Client: My target is a bacterial histidinol-phosphatase: MGWSSKAEYTKVDYQVHTFLSHDGRATMLEHCARAMALGLDEIGFTEHKDFDPNDPVVEYFDYDLFMDDIAYVRDLFRGRLRIRAGVEIDYQQWFEPDVRVWLSQYPFDYVLGCVHYVDARMIMTEEYVERFPTAREAYTRYYEEVLHSVESGLIDIVGHLEYAKRRGVPRFGAFDPQPYRDLLFTLFDLMVEKGTVLEINTAGLRQDARDFYPCRQTLEWYYERGGRLITFGSDAHHPDELAHYLLDAVRMAWDIGFREVAVFEKRQMSLLPLCKGRK

My starting minibinder is: MDKPHANRVAKQLSKLLAFFRKQREDAGEDLDYSPEDILDLIMSGEDVDNMNFSDDEKFAIKALNKLYSSITDDDDREDFKAAYKEVMGLN

A model of the two together, with the target as the first chain:
């Protein structure tokens, strides 16, 4: 069945930040109120947790304060909005043992794994790219770290795949996934084997990349390799960004052939139909 | 906003302010205002736009003032001040 603007679709936003992230600009309550106004079925809060001791952000996240807010909004919106306690970990293989210990101490509904740094250098900055003769090698190193994050077994969801293009596009021009096809197939085959979910992230549409994370071609390759597990995230830091371009992302996934969205409770995945039916 | 939520938000915004102040200190900038001075600004609602604060600090101070101004009960205002002082390292 093809896409229909008259159908109702499941609306999930699984990457959202509040004042409990250093770059968040709203309360959890404000996001939940916006979610209700937008008719979201689920919202998942994924505050930043970093592990590099030289990063000033490493001690910012306060789990107890986070879970107190979660409990508050769950009670207030009981029966009207499903609210998930996630986390966005900044994965680097170098700190994987610290990630493992930390996650064993702090329960979450799901773990969103994101790669922002490789070898303590922010991806695709000048300091990062100086180490590589070509854009291809710079992007390859990013994808290798994403692969390490899946190999670790620590994450439930690969966050904003192709995030390297946020800084890479202004530096190297338009992003083309074709050179990375074989590496992406290796990544996707492993994700299928492990049951790791792929986030379709919309932040790139309001950033220099001007595209989804990942782009349509990469998402098609995920599907071709047997990938069926997806979720959605806006990376909202303010309620005005919540669910931004969500229905466009749902339409892209539907047109490719996806029919279900992955949701989480206490690290346990379940699948909801992407289409609820016709209005 | 109910009283327990307001206290949680006061702590969150105070942590945000503390983080922005530390970033300026780490960058070698002189901070013109003590945490006590800033609490006075928050409670009074004085316009901070022309004071020596970063844009991020101005956001946090204004958000704290908005929250404080919504509190009318004297005991709840003392709780707000205690939350700010706890986070900012005052006694």
């Amino acid at each position: 069945m093809g896409w229909s603007s008259k159908a109702e679709y499941t609306k999930v936003d699984y990457q959202v930040h509040t004042f409990l992230s250093h770059d968040g600009r709203a309360t959890m309550l404000e996001h939940c109120a916006r979610a209700m106004a937008l008719g979201l079925d689920e919202i998942g809060f994924t505050e930043h947790k970093d592990f590099d001791p030289n990063d000033p952000v490493v001690e910012y996240f306060d789990y107890d304060l986070f879970m107190d807010d979660i409990a508050y909004v769950r009670d207030l919106f009981r029966g009207r909005l499903r609210i998930r306690a996630g986390v966005e970990i900044d994965y680097q293989q170098w700190f994987e043992p610290d990630v493992r210990v930390w996650l064993s101490q702090y329960p979450f509904d799901y773990v969103l794994g994101c790669v922002h740094y490789v070898d303590a250098r922010m991806i695709m900055t000048e300091e990062y790219v100086e180490r590589f003769p070509t854009a291809r090698e710079a992007y390859t190193r990013y994808y290798e770290e994403v692969l390490h994050s899946v190999e670790s077994g620590l994450i439930d969801i690969v966050g904003h795949l192709e995030y390297a293009k946020r800084r890479g596009v202004p530096r190297f021009g338009a992003f083309d996934p074709q050179p990375y096809r074989d590496l992406l197939f290796t990544l996707f085959d492993l994700m299928v084997e492990k049951g790791t979910v792929l986030e379709i992230n919309t932040a790139g549409l309001r950033q220099d990349a001007r595209d989804f994370y990942p782009c349509r071609q990469t998402l098609e390759w995920y599907y071709e390799r047997g990938g069926r597990l997806i979720t959605f995230g806006s990376d909202a830091h303010h309620p005005d960004e919540l669910a931004h371009y969500l229905l466009d992302a749902v339409r892209m996934a539907w047109d490719i052939g996806f029919r279900e969205v992955a949701v989480f409770e206490k690290r346990q995945m379940s699948l909801l139909p992407l289409c609820k039916g016709r209005k | 906003m109910d009283k327990p939520h307001a206290n949680r938000v006061a702590k969150q915004l105070s942590k945000l302010l503390a983080f922005f102040r530390k970033q300026r200190e780490d960058a070698g900038e002189d901070l013109d205002y003590s945490p006590e001075d800033i609490l006075d600004l928050i409670m009074s609602g004085e316009d901070v736009d022309n004071m020596n604060f970063s844009d991020d600090e101005k956001f946090a101070i204004k958000a704290l003032n908005k929250l404080y101004s919504s509190i009318t009960d004297d005991d709840d205002r003392e709780d707000f001040k205690a939350a700010y002082k706890e986070v900012m390292g005052l006694n």

How does it sit?

Consultant: The structures and binding effects here are model predictions, not experimental findings. Binder helix 1 provides most of the interface. Its H5, R8 and Q12 meet the target's helical patch of L29, L65, D68, D69 and Y72, while its V9, L13, L16 and F19 lie against target loops. From helix 3, D56 forms a salt bridge with target R25, and F59 rests on target F19 and R25. Note that both chains have an F19.

Client: Would Q12W/K15I help or hurt the interaction?

Consultant: Hurt, badly, by prediction. Q12 hydrogen-bonds to target D69 and touches L20 and L65, while binder K15 only grazes the surface. The mutant has no reliable pose. Bulky tryptophan may not fit the glutamine's place, but neither mutation is tested alone.

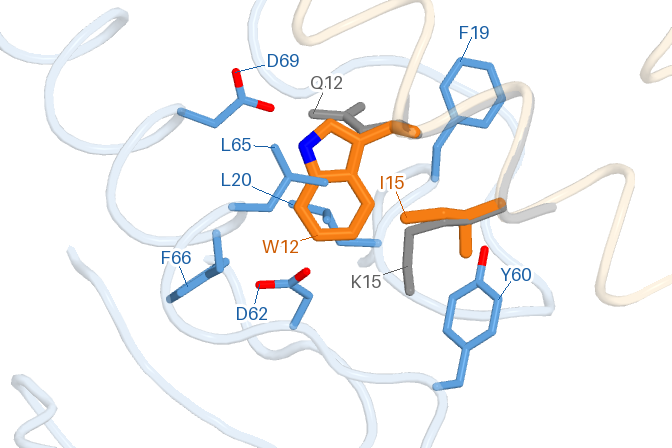
Q12W/K15I overlaid on the earlier pose near target L20, L65 and D69, with old side chains gray, new ones orange and target residues blue. Dashes in these pictures mark polar contacts in a single prediction; the text follows the consensus of the predictions, so the two can differ.

Client: Does K15S/L16M weaken the interaction?

Consultant: Yes, it greatly weakens the predicted interaction. L16 nestles against target F19, H22 and Y60, and the mutant cannot be placed with confidence. Flexible methionine might fit these loops less well, or the lysine may matter more than its light contact suggests.

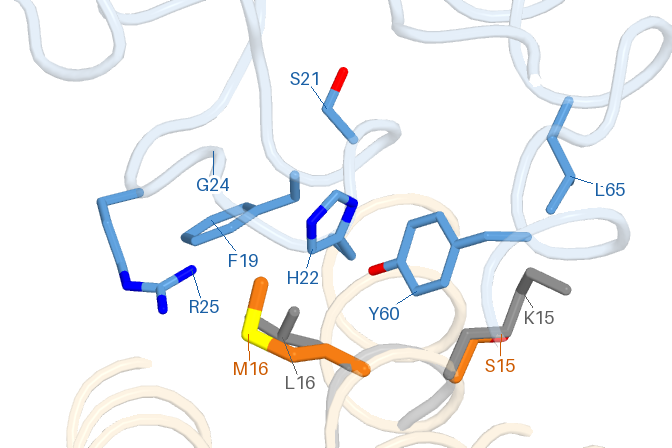
K15S/L16M beside target F19, H22, Y60 and L65.

Client: Does F20H bring about stronger binding than the starting design's?

Consultant: Yes, much stronger binding is predicted, making this the current lead. F20 in helix 1 only brushes target H22 and R25, whereas histidine hydrogen-bonds to the H22 backbone. A polar ring probably suits this exposed loop backbone better. Binder Q23 also reaches target P56, though binder D2 loses its hydrogen bond to target Y72.

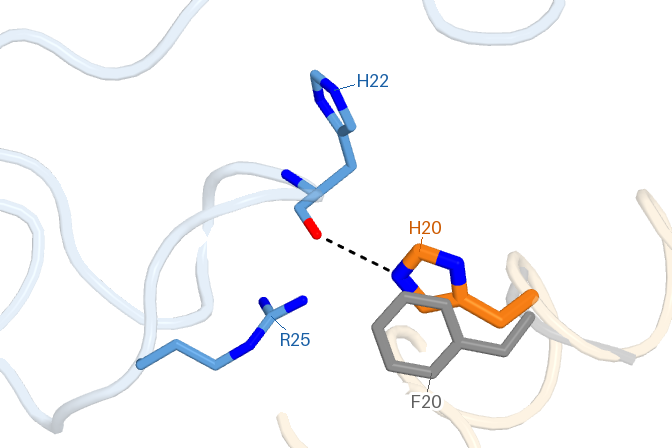
F20H beside target H22 and R25.

Client: How would you classify the effect of F19V/F59Q on affinity: enhancing, neutral or detrimental?

Consultant: Strongly detrimental in the model. Binder F19 spans target H22, P56, V57 and Y60, but valine reaches only P56. Q59 keeps target R25 and bonds to the D23 backbone, yet gives up target F19. The pose shifts too. Lost aromatic packing is a plausible cause, at either position or both.

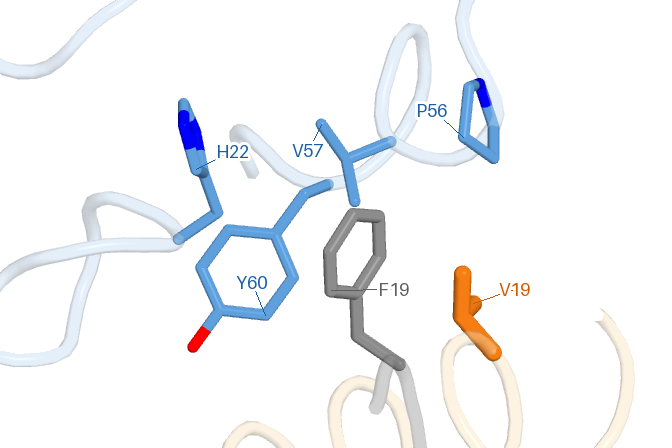
F19V among target H22, P56, V57 and Y60.

Client: Is the binder improved by K15W/F59H?

Consultant: It appears not; predicted binding worsens sharply. W15 keeps the hydrogen bond that K15 now makes to the target Y60 backbone, and adds packing there. H59 retains target R25 but loses target F19. That hydrophobic contact may outweigh the gain, although the tryptophan could also be responsible.

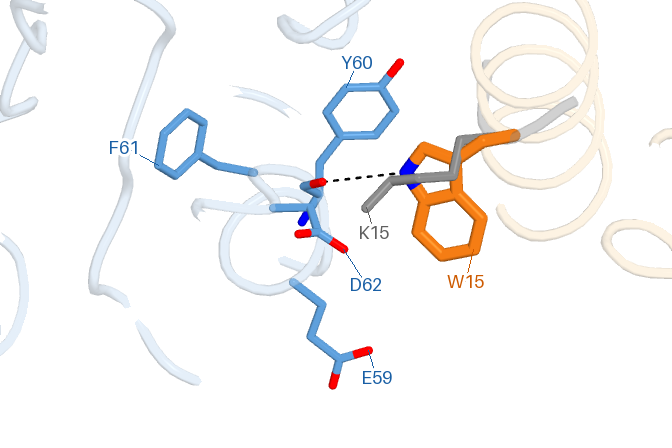
K15W near target E59, Y60, F61 and D62.

Client: Would ordering F19K give me a better binder than I have now?

Consultant: No, a far worse one is expected, with no dependable pose. This mutation stands alone, so it points directly to binder F19. Its ring fits among target H22, P56, V57 and Y60, a largely nonpolar surface that probably suits a flexible, charged lysine poorly.

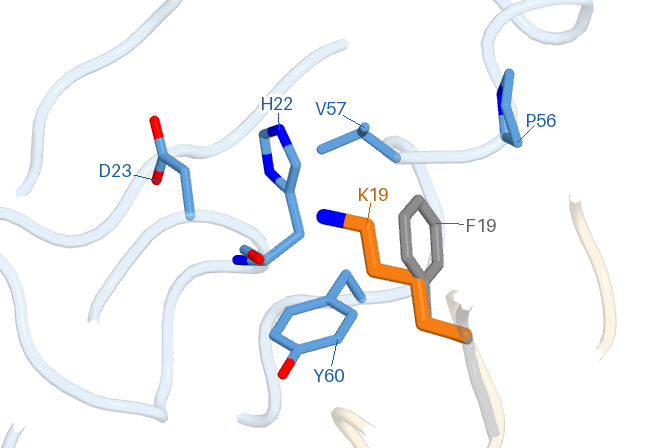
F19K overlaid on the earlier pose near target H22, P56, V57 and Y60.

Client: Would R8V/L16P help or hurt?

Consultant: Hurt, and heavily, the predictions say. Valine still touches target L65 and D69 but cannot make arginine's salt bridge to D69. Proline gives up leucine's contact with target H22 and hardly reaches the surface. It may also distort helix 1, so either mutation could be costly.

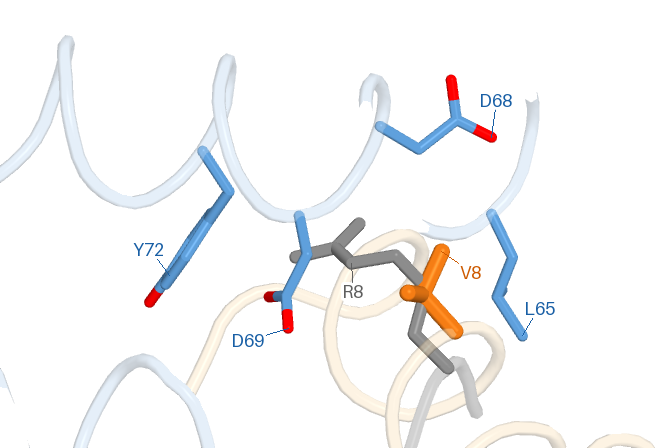
R8V facing target L65, D68, D69 and Y72.

Client: Does H5F/L16Q weaken the interaction?

Consultant: No, the modelled interaction tightens, and both mutations join F20H in the current lead. F5 keeps histidine's contacts with target L29 and Y72 and adds T27 and D69. Where L16 rests only on target H22, Q16 also touches target F19 and hydrogen-bonds to the S21 and G24 backbones, while its own backbone bonds to target Y60. Fuller packing and an amide that satisfies loop backbone both look useful, but their shares cannot be separated.

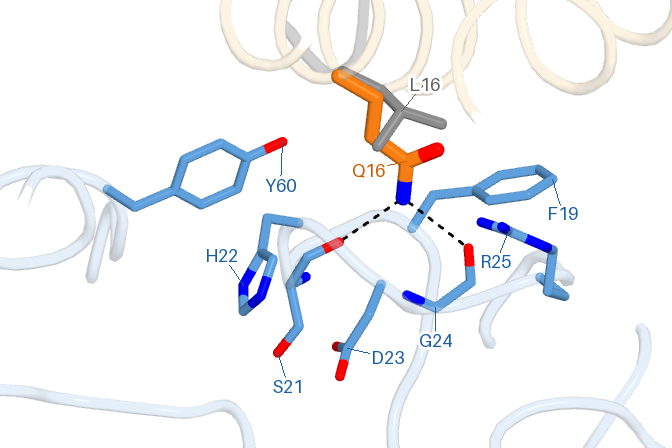
L16Q beside target F19, S21, H22, G24 and Y60.

Client: Does Q16D/F59W bring about stronger binding than the current lead's?

Consultant: No, computed binding weakens greatly. D16 bonds to target Y60 but loses the S21 and G24 backbone bonds, perhaps because aspartate is shorter and lacks glutamine's donor group. W59 keeps target F19 and R25 and adds A26, while binder F5 slips off target T27 and L29. Either mutation may contribute.

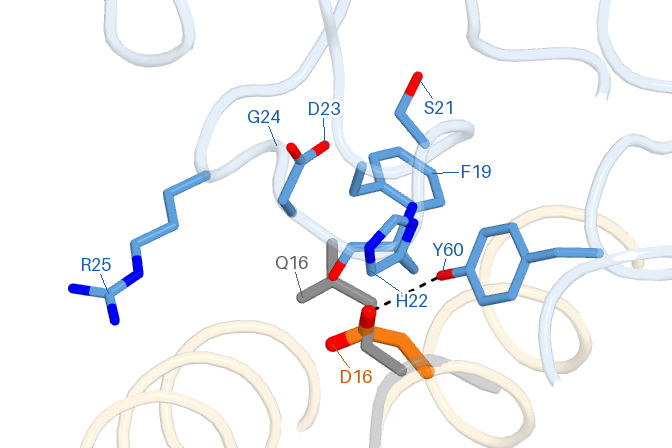
Q16D beside target S21, H22, G24 and Y60.

Client: Is F5Y/L64M enhancing, neutral or detrimental for affinity?

Consultant: About neutral, by prediction, so the current lead stays. Tyrosine hydrogen-bonds to target D69 and trades T27, L29 and Y72 for L65 and D68. Binder R8 switches its salt bridge from target D69 to D68. These exchanges may cancel out. Position 64 in helix 3 makes no lasting target contact either way.

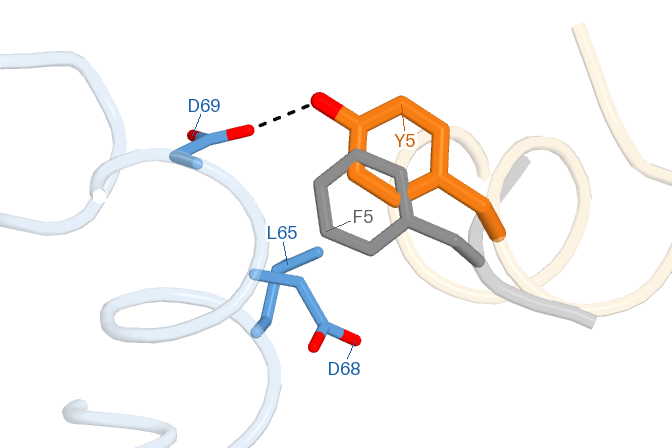
F5Y near target L65, D68 and D69, with the old binder overlaid on the new pose.

Client: Is the binder improved by F5W/L13F?

Consultant: It appears not; modelled binding is much worse. W5 touches the same target residues as F5, and F13 adds target T27 to leucine's contact with target F19. Binder V9 and Q12, however, both lose target F19. Crowding by the larger rings is possible, but the contacts do not clearly explain so large a drop.

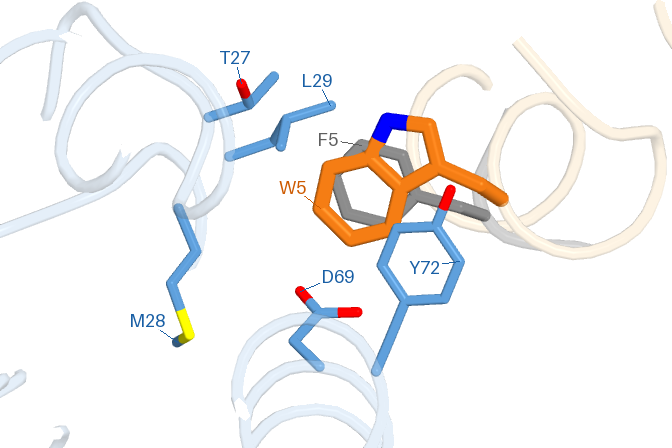
F5W against target T27, L29, D69 and Y72.

Client: Would ordering R8Y give me a better binder?

Consultant: No, a much worse one is predicted. Arginine lies along target L65 and D68 and forms a salt bridge with D69. Tyrosine touches and hydrogen-bonds to D69 alone, and neighbouring binder residues lose packing. This isolated change suggests that the acidic patch prefers a long, positive side chain.

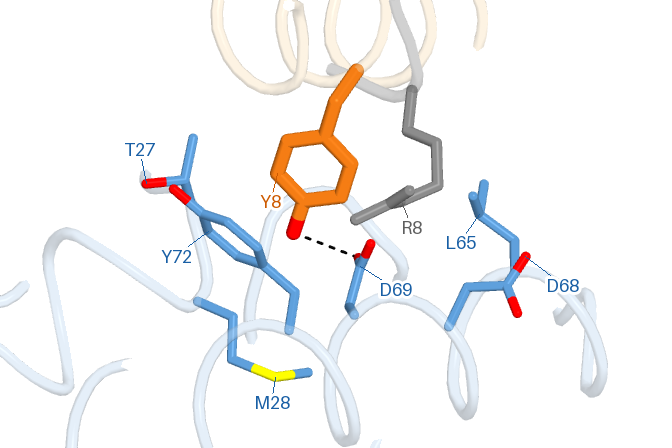
R8Y facing target L65, D68, D69 and Y72.

Client: Would D2P/N50G help or hurt?

Consultant: Hurt, according to the model. Both positions lie in binder loops. Proline rests on target Y72 as aspartate does, and position 50 has no stable target contact before or after. Binder F5 loses target D69, but the contacts otherwise explain little.

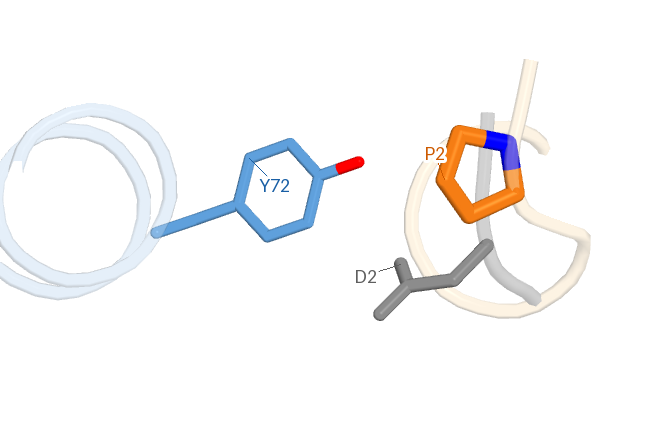
D2P beside target Y72.

Client: Does D2P/M88L weaken the interaction?

Consultant: Yes, it weakens the predicted interaction. P2 again keeps target Y72, binder F5 again loses target D69, and neither residue at position 88 in helix 4 steadily meets the target. The repetition casts suspicion on D2P without isolating it.

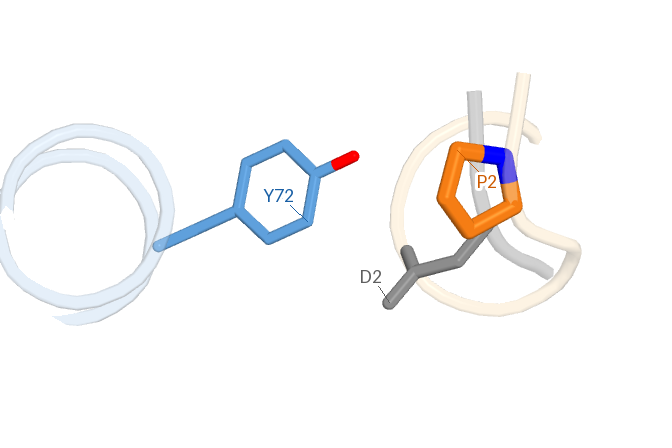
D2P next to target Y72.

Client: Does D2P/F5Y bring about stronger binding than the current lead's?

Consultant: No; computed binding roughly matches it, and the current lead stays. P2 leaves target Y72, while Y5 trades target T27 and L29 for L65 and D68 and hydrogen-bonds to D69. Binder R8 again pairs with target D68. Any cost of the proline therefore seems to depend on its neighbours.

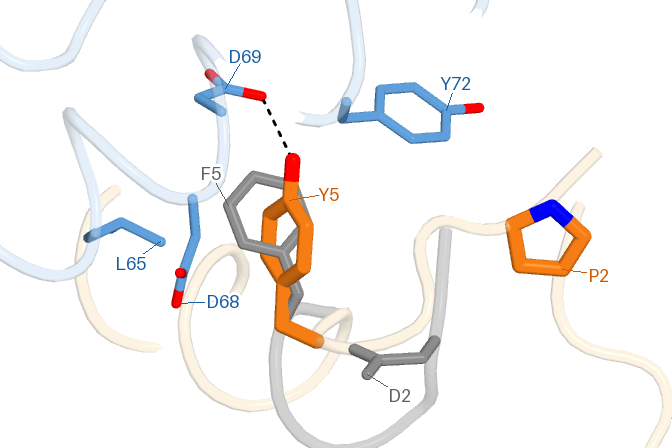
D2P/F5Y near target L65, D68, D69 and Y72, with the old binder overlaid on the new pose.

Client: Which design is best overall?

Consultant: The one carrying H5F/L16Q/F20H. It is predicted to bind far better than the start, with a confidently modelled interface: MDKPFANRVAKQLSKQLAFHRKQREDAGEDLDYSPEDILDLIMSGEDVDNMNFSDDEKFAIKALNKLYSSITDDDDREDFKAAYKEVMGLN

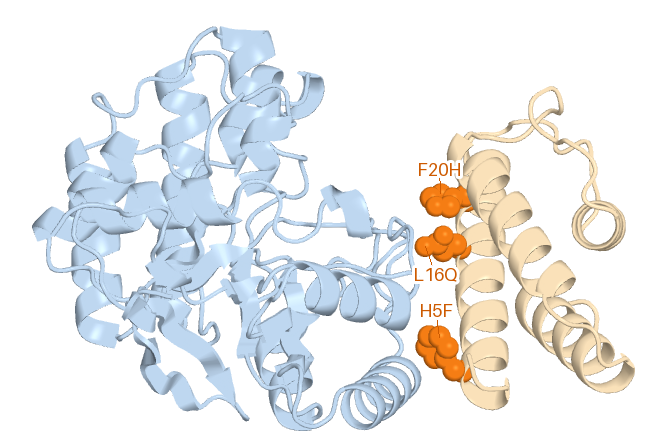
The whole final complex, with the target pale blue, the binder pale orange and H5F/L16Q/F20H as orange spheres.

Client: What does this target want from a binder?

Consultant: The predictions favor a helix that combines aromatic packing with well-placed polar groups. At the target's helical patch, they favor phenylalanine at binder position 5, with tyrosine apparently tolerated, and R8 and Q12 directed at target D69. Along the target loop from S21 to G24, they favor side chains that hydrogen-bond to backbone: H20, the clearest gain, and Q16, whose gain comes together with F5. Binder F19 should keep its ring among target H22, P56, V57 and Y60. Binder V9, L13 and F59 cover target F19, while binder D56 pairs with target R25.

The predictions argue most directly against lysine at binder position 19 and tyrosine at 8. On the weaker evidence of paired mutations, they also discourage shrinking binder F19, replacing K15 or F59, putting proline, aspartate or methionine at 16, and adding bulk through W5, W12 or F13.